Scientist: The target is a DUF3168 domain-containing protein, and the binder is a 65-residue minibinder.

Target sequence: MLTELLELVADTAEKNCSLGTEISLEELPADGGIYAELGEGFTESVSYNKQEVKTIPVLFLCRHADQKRCLEQLCEIAGYLQGLKKYPQGKTFSWLDTTVAKEPSKIGRDEDGVYHYSCILNCKIYC
Starting binder, the first reference: SREEREHQIRILRRILRAIARLMRRIRRRSDDGGDDDDEDERQYRFAARVYEKFMRQLRRLIAQQ

Predicted starting complex, target first:
Amino acid sequence: MLTELLELVADTAEKNCSLGTEISLEELPADGGIYAELGEGFTESVSYNKQEVKTIPVLFLCRHADQKRCLEQLCEIAGYLQGLKKYPQGKTFSWLDTTVAKEPSKIGRDEDGVYHYSCILNCKIYC
Amino acid sequence: SREEREHQIRILRRILRAIARLMRRIRRRSDDGGDDDDEDERQYRFAARVYEKFMRQLRRLIAQQ
Repeated sequence: MLTELLELVADTAEKNCSLGTEISLEELPADGGIYAELGEGFTESVSYNKQEVKTIPVLFLCRHADQKRCLEQLCEIAGYLQGLKKYPQGKTFSWLDTTVAKEPSKIGRDEDGVYHYSCILNCKIYC
Repeated sequence: SREEREHQIRILRRILRAIARLMRRIRRRSDDGGDDDDEDERQYRFAARVYEKFMRQLRRLIAQQ
């Protein structure tokens, strides 16, 4: 379920946003790349049939020498995923909603002139 | 290869520094007394888990030298 969610979120972003590269899932990003990782989820409710509404955070981190490019990529990902009216669905869960938990923003610039930006999106799922 | 390993080590050091900076920002935001303490705690633990994952990978690569 969680591996499927991360893959679905990344695939959705890659297919619908103008990204210069594939999103690296749980692996080191190249320079100019985007990294995504799932965080620990939490349960909002449990129904009589033991199905749950959960919120699962996704961290996105972008490394790029051009900070405008970092910001544009993360803002496009956050804006697209938050604004969807109909989400792609997984085999083991329903993707209900996406909200921005941490807005795209600069973390800093390293000694090599590479900028780091991040955002965190909260994915609400029914499983 | 040795060159590939050295490149990965360099990237890992940069990512770790960035994540540590992110963790410090989250902690300072929480210390300012916001009502989002549960969310800040979740974000901090998330960043810390990612930090530990990459630190473990860095230690493995260094041990191969």

Every structure and every outcome we discuss is computed; no experiment has tested any of them.

I was wondering whether you might tell me if the E to N mutation at position 39 makes this binder a weaker binder of the target.

Colleague: Yes, a weaker binder, by the prediction, so the reference stays as it is. E39 sits at the start of the binder's second helix, where it only grazes the target's A101 and N122. With N39 the model no longer settles on a trustworthy placement. N is shorter and uncharged, but such slight contacts don't explain the loss.

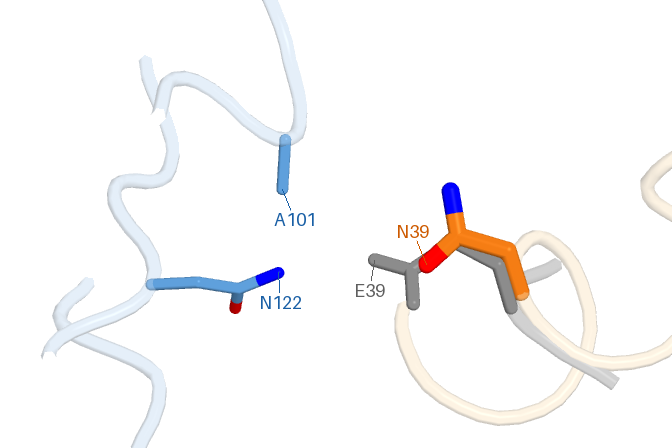
The E to N mutation at position 39, with the old side chain in gray, the new one in orange and the target's A101 and N122 in blue. Each close-up shows one of several predicted models, with close polar atoms joined by dashes; some don't hold up in repeat predictions, and the text doesn't count them.

Scientist: Should I expect L to I at position 12, E to R at position 39 and V to P at position 50, made together, to boost binding?

Colleague: No, expect a decline, and a large one; the reference is unchanged. In the reference, L12 on the first helix rests against the target's L28, E39 lies near A101 and N122, and V50 on the second helix touches Y35. None of the replacements has a reliable modelled position. P is a poor fit inside a helix, which may contribute, but this variant can't separate the three mutations.

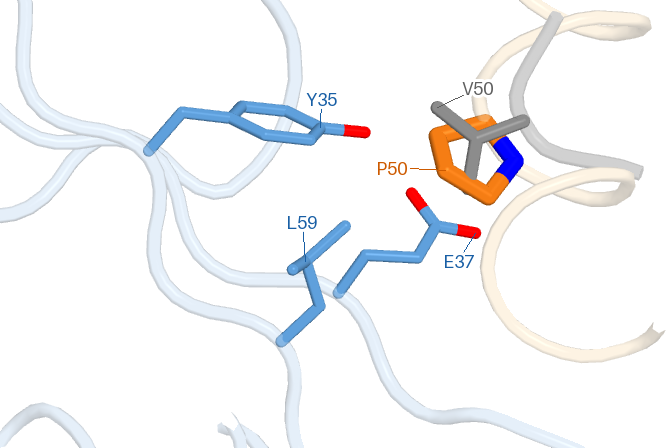
The V to P mutation at position 50, with the target's Y35, E37 and L59.

Scientist: Is F to M at position 54 expected to be affinity-enhancing or affinity-reducing?

Colleague: Expected to be reducing, so F54 stays in the reference. It sits on the second helix, its ring against the target's L28 and Y35. M is also greasy, but the model can't place this variant with confidence. The likely reason is the lost aromatic ring, which suits a surface formed by a leucine and a tyrosine.

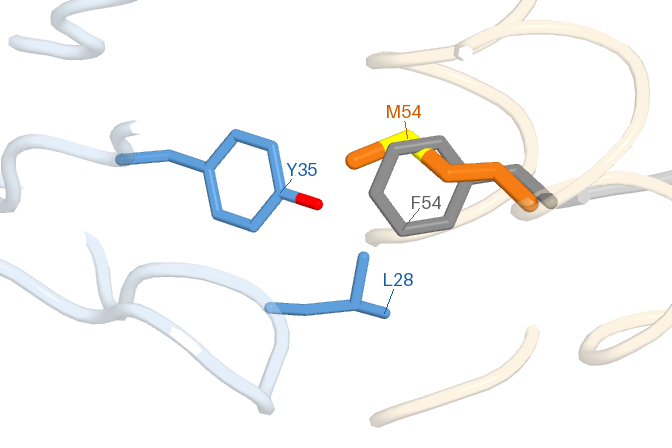
The F to M mutation at position 54, with the target's L28 and Y35.

Scientist: Would the variant with Q to R at position 43 be a stronger or a weaker candidate for binding the target?

Colleague: Weaker, it seems, and by a wide margin in the prediction; Q43 is kept. From the second helix, its side chain hydrogen-bonds to the backbone of the target's A101 and lies against I120. The R43 variant has no dependable pose. R is longer and charged, so it probably fits poorly where a compact, neutral side chain was meeting I120.

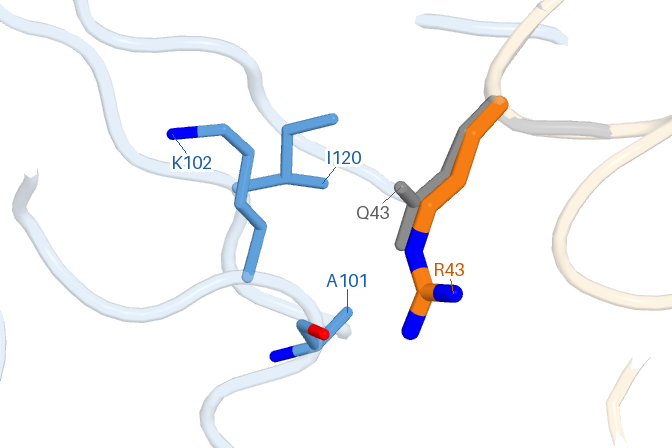
The Q to R mutation at position 43, laid onto the earlier design's pose, with the target's A101, K102 and I120.

Scientist: I was wondering whether you might tell me if V to T at position 50 makes this a weaker binder of the target.

Colleague: Yes, a far weaker binder is predicted, and the reference keeps V50. That side chain touches the target's Y35 from the second helix. T is close to V in size but carries a hydroxyl, and the modelled complex loses its confident arrangement. Since the size hardly changes, the added polarity is the likelier problem.

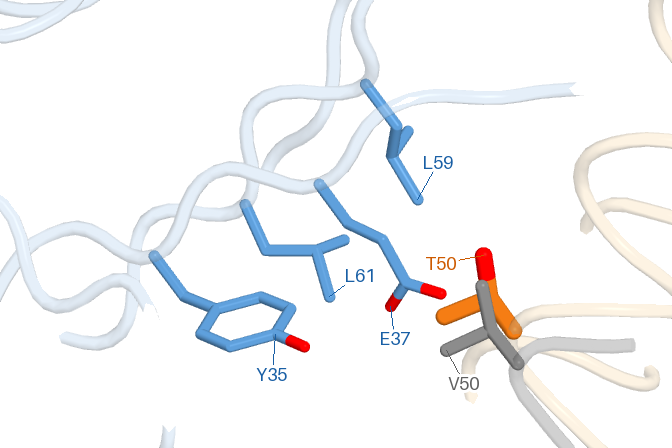
The V to T mutation at position 50, with the target's Y35, E37, L59 and L61.

Scientist: Should I expect I to V at position 15, D to A at position 38, F to L at position 46 and Y to H at position 51 to boost binding as a set?

Colleague: Yes, a boost is likely, and all four mutations carry forward into a new reference. V15, on the first helix, now meets the target's L28 instead of P29 and R63. On the second helix, L46 keeps F46's contacts with E37, G39, P57, V58 and L59, losing only L38. Positions 38 and 51 have no steady target contact before or after. Elsewhere, the binder's I19 gains L61 and V50 gains E37. L46 may suit this greasy patch with less bulk, but the credit belongs to the set.

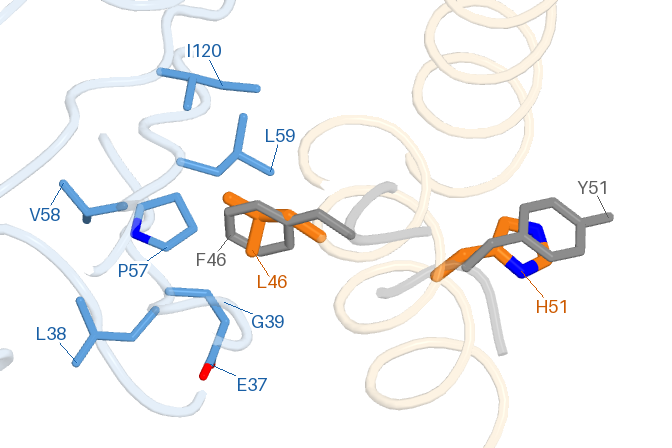
The F to L mutation at position 46 and Y to H at position 51, with the target's E37, L38, G39, P57, V58, L59 and I120.

Scientist: Is the combination of R to Q at position 21, L to F at position 46 and F to H at position 54 expected to be affinity-enhancing or affinity-reducing?

Colleague: Expected to be reducing, so the reference stands. F46 regains the target's L38 and keeps the rest of its patch. H54, though, touches only Y35, where F54 also covered L28. On the first helix, Q21 makes just slight contact with I107 and G108, while R21 lay against I107. H is smaller and more polar than F, a plausible cost beside L28, though the three mutations aren't separated.

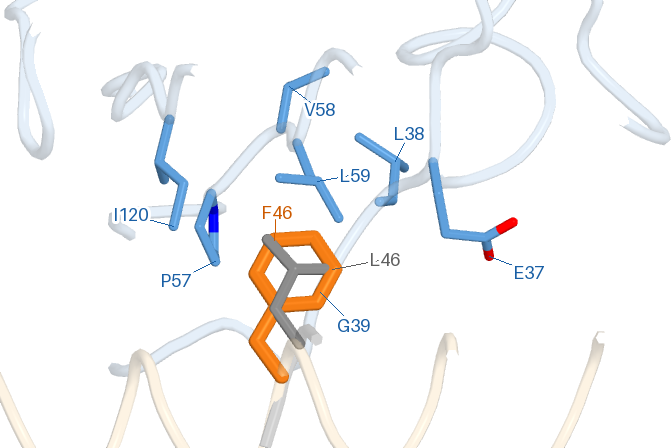
The L to F mutation at position 46, with the target's E37, L38, G39, P57, V58, L59 and I120.

Scientist: Would a variant with L to M at position 12, L to F at position 22 and R to K at position 42 be a stronger or a weaker candidate for binding the target?

Colleague: Weaker, it seems, and far weaker as modelled; none of the three is kept. In the reference, L12 meets the target's L28, L22 sits against K102 and I107, and R42 on the second helix lies along F42. No new contacts can be read with confidence. F22 is bulkier than L22 and may crowd its site, but the contacts don't show which mutation does the harm.

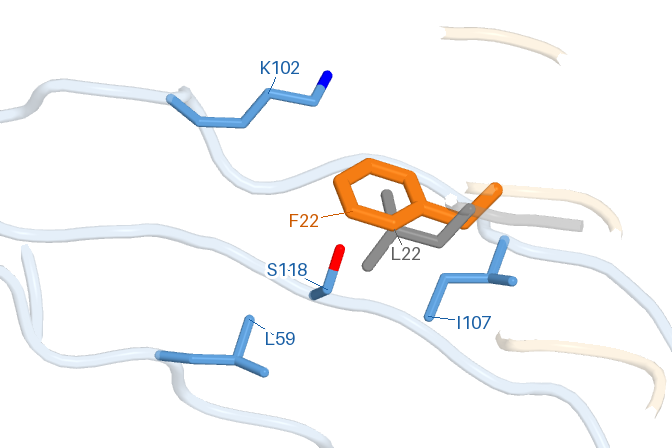
The L to F mutation at position 22, with the target's L59, K102, I107 and S118.

Scientist: I was wondering whether you might tell me if A to K at position 18, L to S at position 22, R to W at position 25 and L to K at position 46 together make this a weaker binder of the target.

Colleague: Yes, a much weaker binder is predicted, and the reference doesn't move. Four contacts are disturbed at once. A18 touches the target's H116, L22 meets K102 and I107, R25 hydrogen-bonds to the backbone of K106 and I107, and L46 covers the patch from E37 to L59. The model finds no convincing pose. Putting a charged K46 on that greasy patch is a likely contributor, not a proven one.

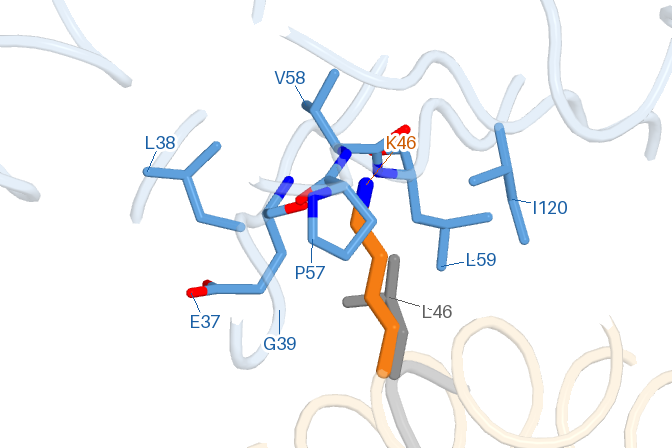
The L to K mutation at position 46, laid onto the earlier design's pose, with the target's E37, L38, G39, P57, V58, L59 and I120.

Scientist: Should I expect I to V at position 19, R to K at position 42 and L to F at position 46 to boost binding?

Colleague: No, expect a steep decline, with the reference unchanged. I19 on the first helix touches the target's L61, R42 lies against F42, and L46 fills the patch around P57, V58 and L59. All three replacements are conservative, yet the predicted placement is no longer reliable. The contacts don't explain so large a drop, and the mutations can't be told apart.

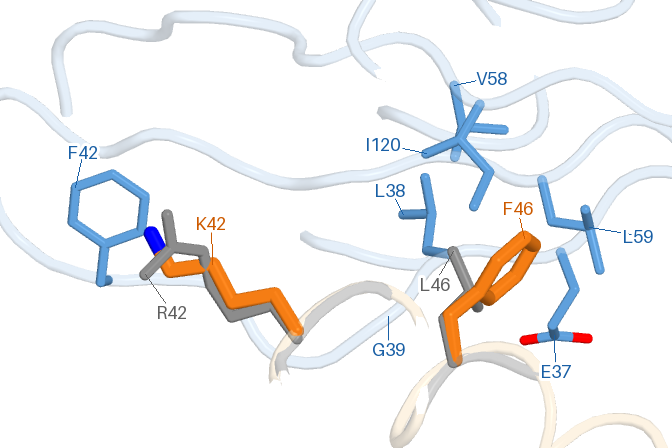
The L to F mutation at position 46 and R to K at position 42, laid onto the earlier design's pose, with the target's E37, L38, G39, F42, V58, L59 and I120.

Scientist: Is E to N at position 39, now made on the updated reference, expected to be affinity-enhancing or affinity-reducing?

Colleague: Expected to be strongly reducing, so E39 remains. Here too it makes only marginal contact with the target's A101 and N122, and the N39 variant has no pose to trust. The same mutation also lost on the starting design. Again, the contacts give no clear reason.

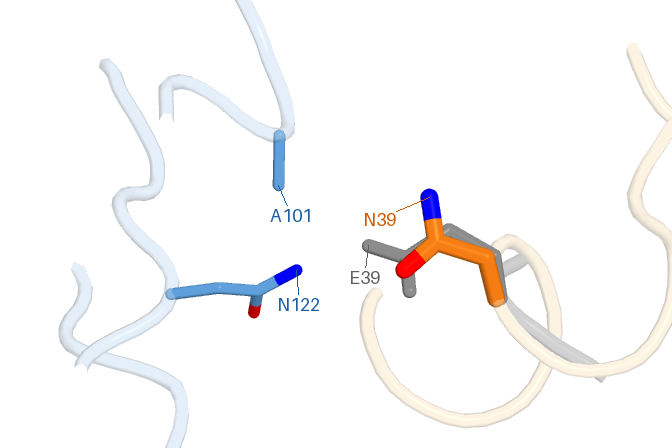
The E to N mutation at position 39, with the target's A101 and N122.

Scientist: Would the variant with A to D at position 18 be a stronger or a weaker candidate for binding the target?

Colleague: Stronger, it seems, and by a large predicted margin, so D18 joins the reference. On the first helix, A18 only touched the target's H116. D18 hydrogen-bonds to H116 and also reaches I107 and G108. The likely reason is that an acidic side chain can pair with a histidine, which A can't do. Some neighbors shift too: the binder's L12 loses L28 and I19 loses L61, while Q8 gains a hydrogen bond to the backbone of L28.

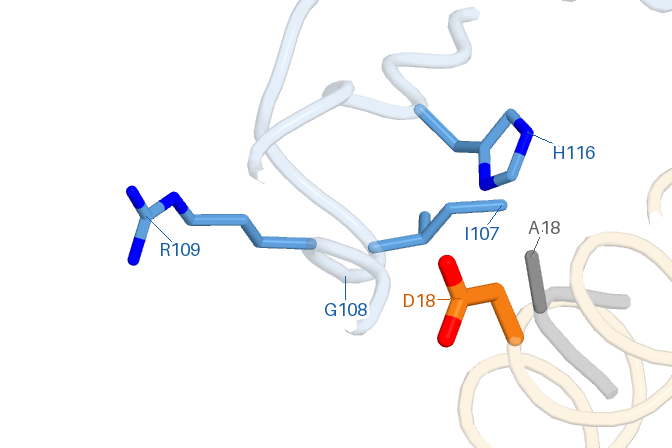
The A to D mutation at position 18, with the target's I107, G108, R109 and H116.

Scientist: I was wondering whether you might tell me if R to E at position 21 makes this a weaker binder of the target.

Colleague: Not weaker, just equivalent, as far as the model can tell; the reference keeps R21. That side chain hydrogen-bonds to the backbone of the target's I107 from the first helix. E21 has no steady contact, and the binder's K53 also stops touching E37. Since little changes overall, the R21 bond probably contributes little.

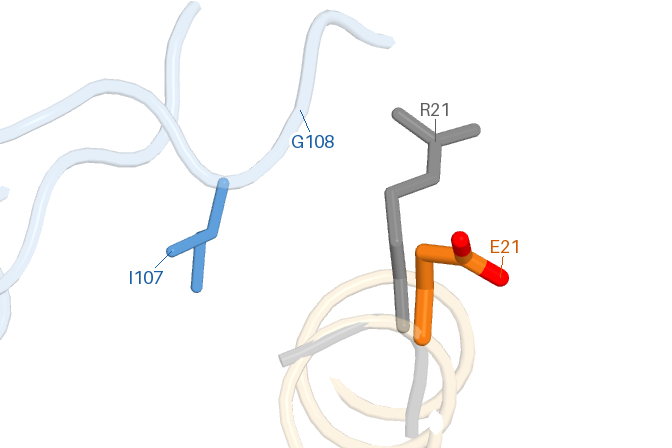
The R to E mutation at position 21, with the target's I107 and G108.

Scientist: Should I expect I to V at position 11, R to A at position 21, L to H at position 22 and E to S at position 39 to boost binding?

Colleague: No, expect a large decline; all four are dropped. In the reference, I11 touches the target's A30 and R63, R21 bonds to the backbone of I107, L22 meets K102 and I107, and E39 now hydrogen-bonds to N122. The new side chains can't be placed with confidence. H22 is more polar than L22, which may hurt beside I107, but the blame can't be assigned.

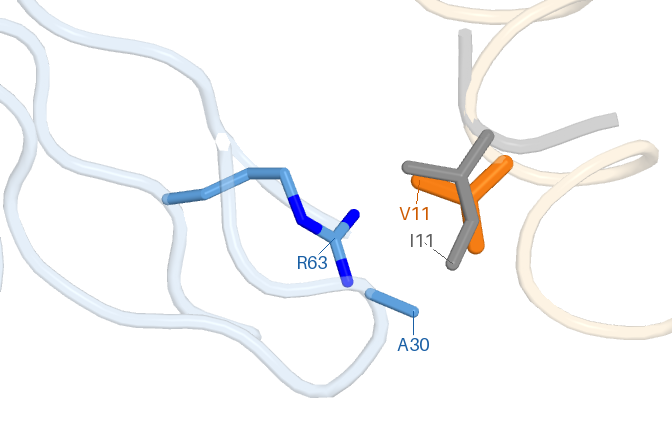
The I to V mutation at position 11, with the target's A30 and R63.

Scientist: Is the set R to N at position 21, L to M at position 22, F to I at position 54 and Q to D at position 57 expected to be affinity-enhancing or affinity-reducing?

Colleague: Expected to be sharply reducing, and the reference holds. L22 sits against the target's K102 and I107, and F54 against L28, Y35 and L61. Near the end of the second helix, Q57 hydrogen-bonds to the backbone of E26 and touches E27. The variant has no firm modelled pose. D57 would bring a negative charge close to two acidic target residues, a plausible penalty among four entangled mutations.

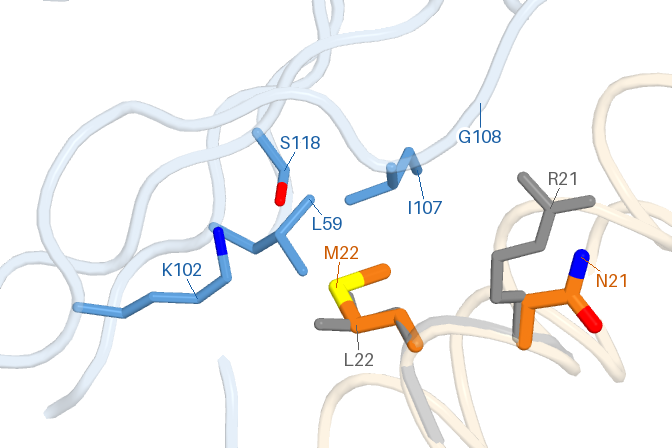
The L to M mutation at position 22 and R to N at position 21, laid onto the earlier design's pose, with the target's L59, K102, I107, G108 and S118.

Scientist: Would the variant with D to L at position 18 be a stronger or a weaker candidate for binding the target?

Colleague: Weaker, it seems, and far weaker in the prediction, so D18 stays. L18 still touches the target's I107, G108 and H116, but the hydrogen bond to H116 is gone. The binder's R14 also loses its salt bridge with D110. L12 and R25 pick up contacts without making up the difference. L can't hydrogen-bond through its side chain, so polarity probably matters more here than greasy contact.

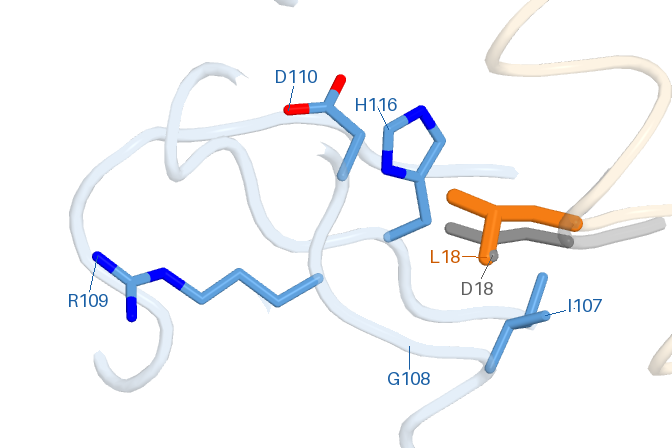
The D to L mutation at position 18, with the target's I107, G108, R109, D110 and H116.

Scientist: I was wondering whether you might tell me if I to V at position 11, E to N at position 39 and R to A at position 42 make this a weaker binder of the target.

Colleague: Not weaker; stronger, in fact, by the prediction, and all three enter the reference. V11 keeps the target's A30 and R63. N39 keeps the hydrogen bond to N122 and adds contact with F42, while A42 touches G41 and F42. The binder's Q43 loses its bond to the backbone of A101, but K53 gains bonds to the backbone of L25 and E26. The smaller A42 may let the binder sit more snugly by F42. N39 lost twice on its own, so its effect seems to depend on its surroundings.

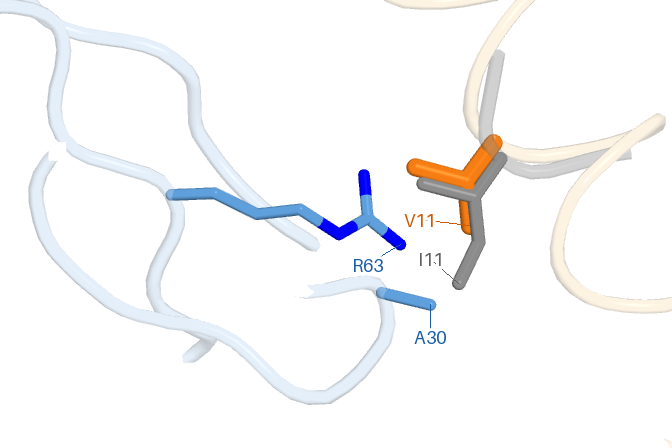
The I to V mutation at position 11, with the target's A30 and R63.

Scientist: Should I expect V to A at position 15, Q to E at position 43 and Q to I at position 57 to boost binding?

Colleague: No, expect a severe decline; the reference is untouched. V15 touches the target's L28 and H116, Q43 lies against A101 and I120, and Q57 hydrogen-bonds to the backbone of E26. The model has no confidence in where the replacements go. I57 can't make that side-chain hydrogen bond, one likely loss, though the three effects are mixed.

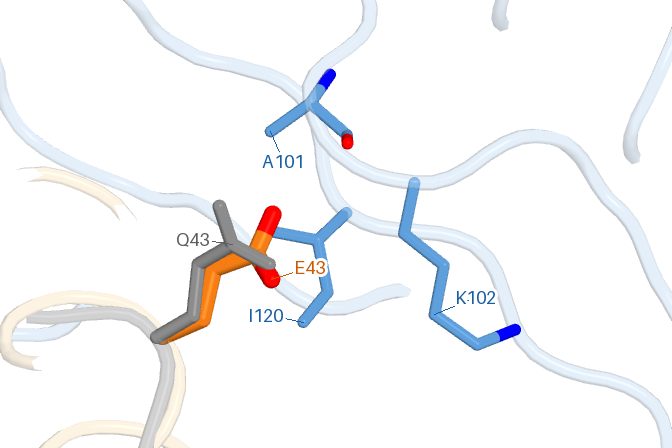
The Q to E mutation at position 43, laid onto the earlier design's pose, with the target's A101, K102 and I120.

Scientist: Is V to Y at position 11, R to Y at position 14, R to K at position 17 and Q to L at position 43 expected to be affinity-enhancing or affinity-reducing?

Colleague: Expected to be reducing, so the reference keeps its residues. Y11 adds a hydrogen bond to the backbone of the target's L28, and L43 adds contact with P57. But R14 had salt bridges with D110, E111 and D112, and Y14 keeps only a hydrogen bond to E111 and contact with D110. K17 loses R17's salt bridge with E111. Weaker charge pairing with this acidic stretch is the likely cost, though four mutations changed together.

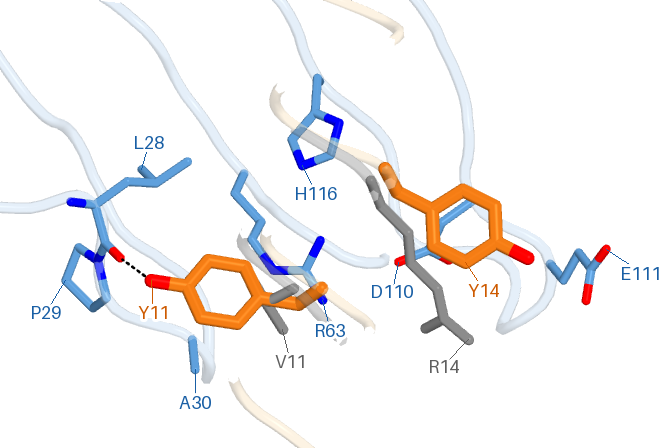
The R to Y mutation at position 14 and V to Y at position 11, with the target's L28, P29, A30, R63, D110, E111 and H116.

Scientist: Which design is the overall best, then?

Colleague: The one carrying V11, V15, D18, A38, N39, A42, L46 and H51, predicted to be far better than the start.

Final binder: SREEREHQIRVLRRVLRDIARLMRRIRRRSDDGGDDDANDEAQYRLAARVHEKFMRQLRRLIAQQ

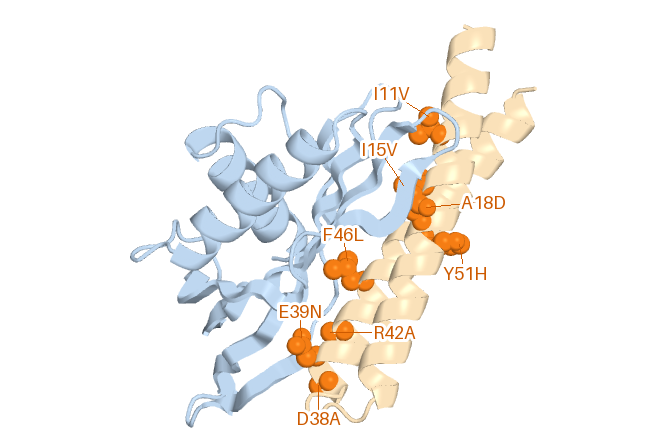
The whole final complex, with the target in pale blue, the binder in pale orange and the side chains that differ from the start as orange spheres.

Scientist: What does this target want from a binder?

Colleague: On the first helix, the predictions favor an acidic residue at position 18, facing the target's H116. Both single mutations there support it: A to D helps greatly and D to L hurts greatly. They also favor R at positions 14 and 17, facing D110, E111 and D112, though those were only changed together. L22 looks worth keeping against K102 and I107, since every set that replaced it lost, but it was never tested alone. Position 21 tolerates a swap to E.

On the second helix, keep V50 and F54 against the greasy, aromatic surface around Y35 and L28; T50 and M54 each lose alone. Keep Q43 by A101 and I120, and avoid R there. Position 46 wants a greasy side chain for the patch around P57, V58 and L59. L sits in the best design, but the case for it over F comes only from combined mutations. K53 and Q57 offer polar contacts near E26.

Be careful with position 39: N fails alone and succeeds only alongside V11 and A42. A mutation is best judged in the design that will carry it.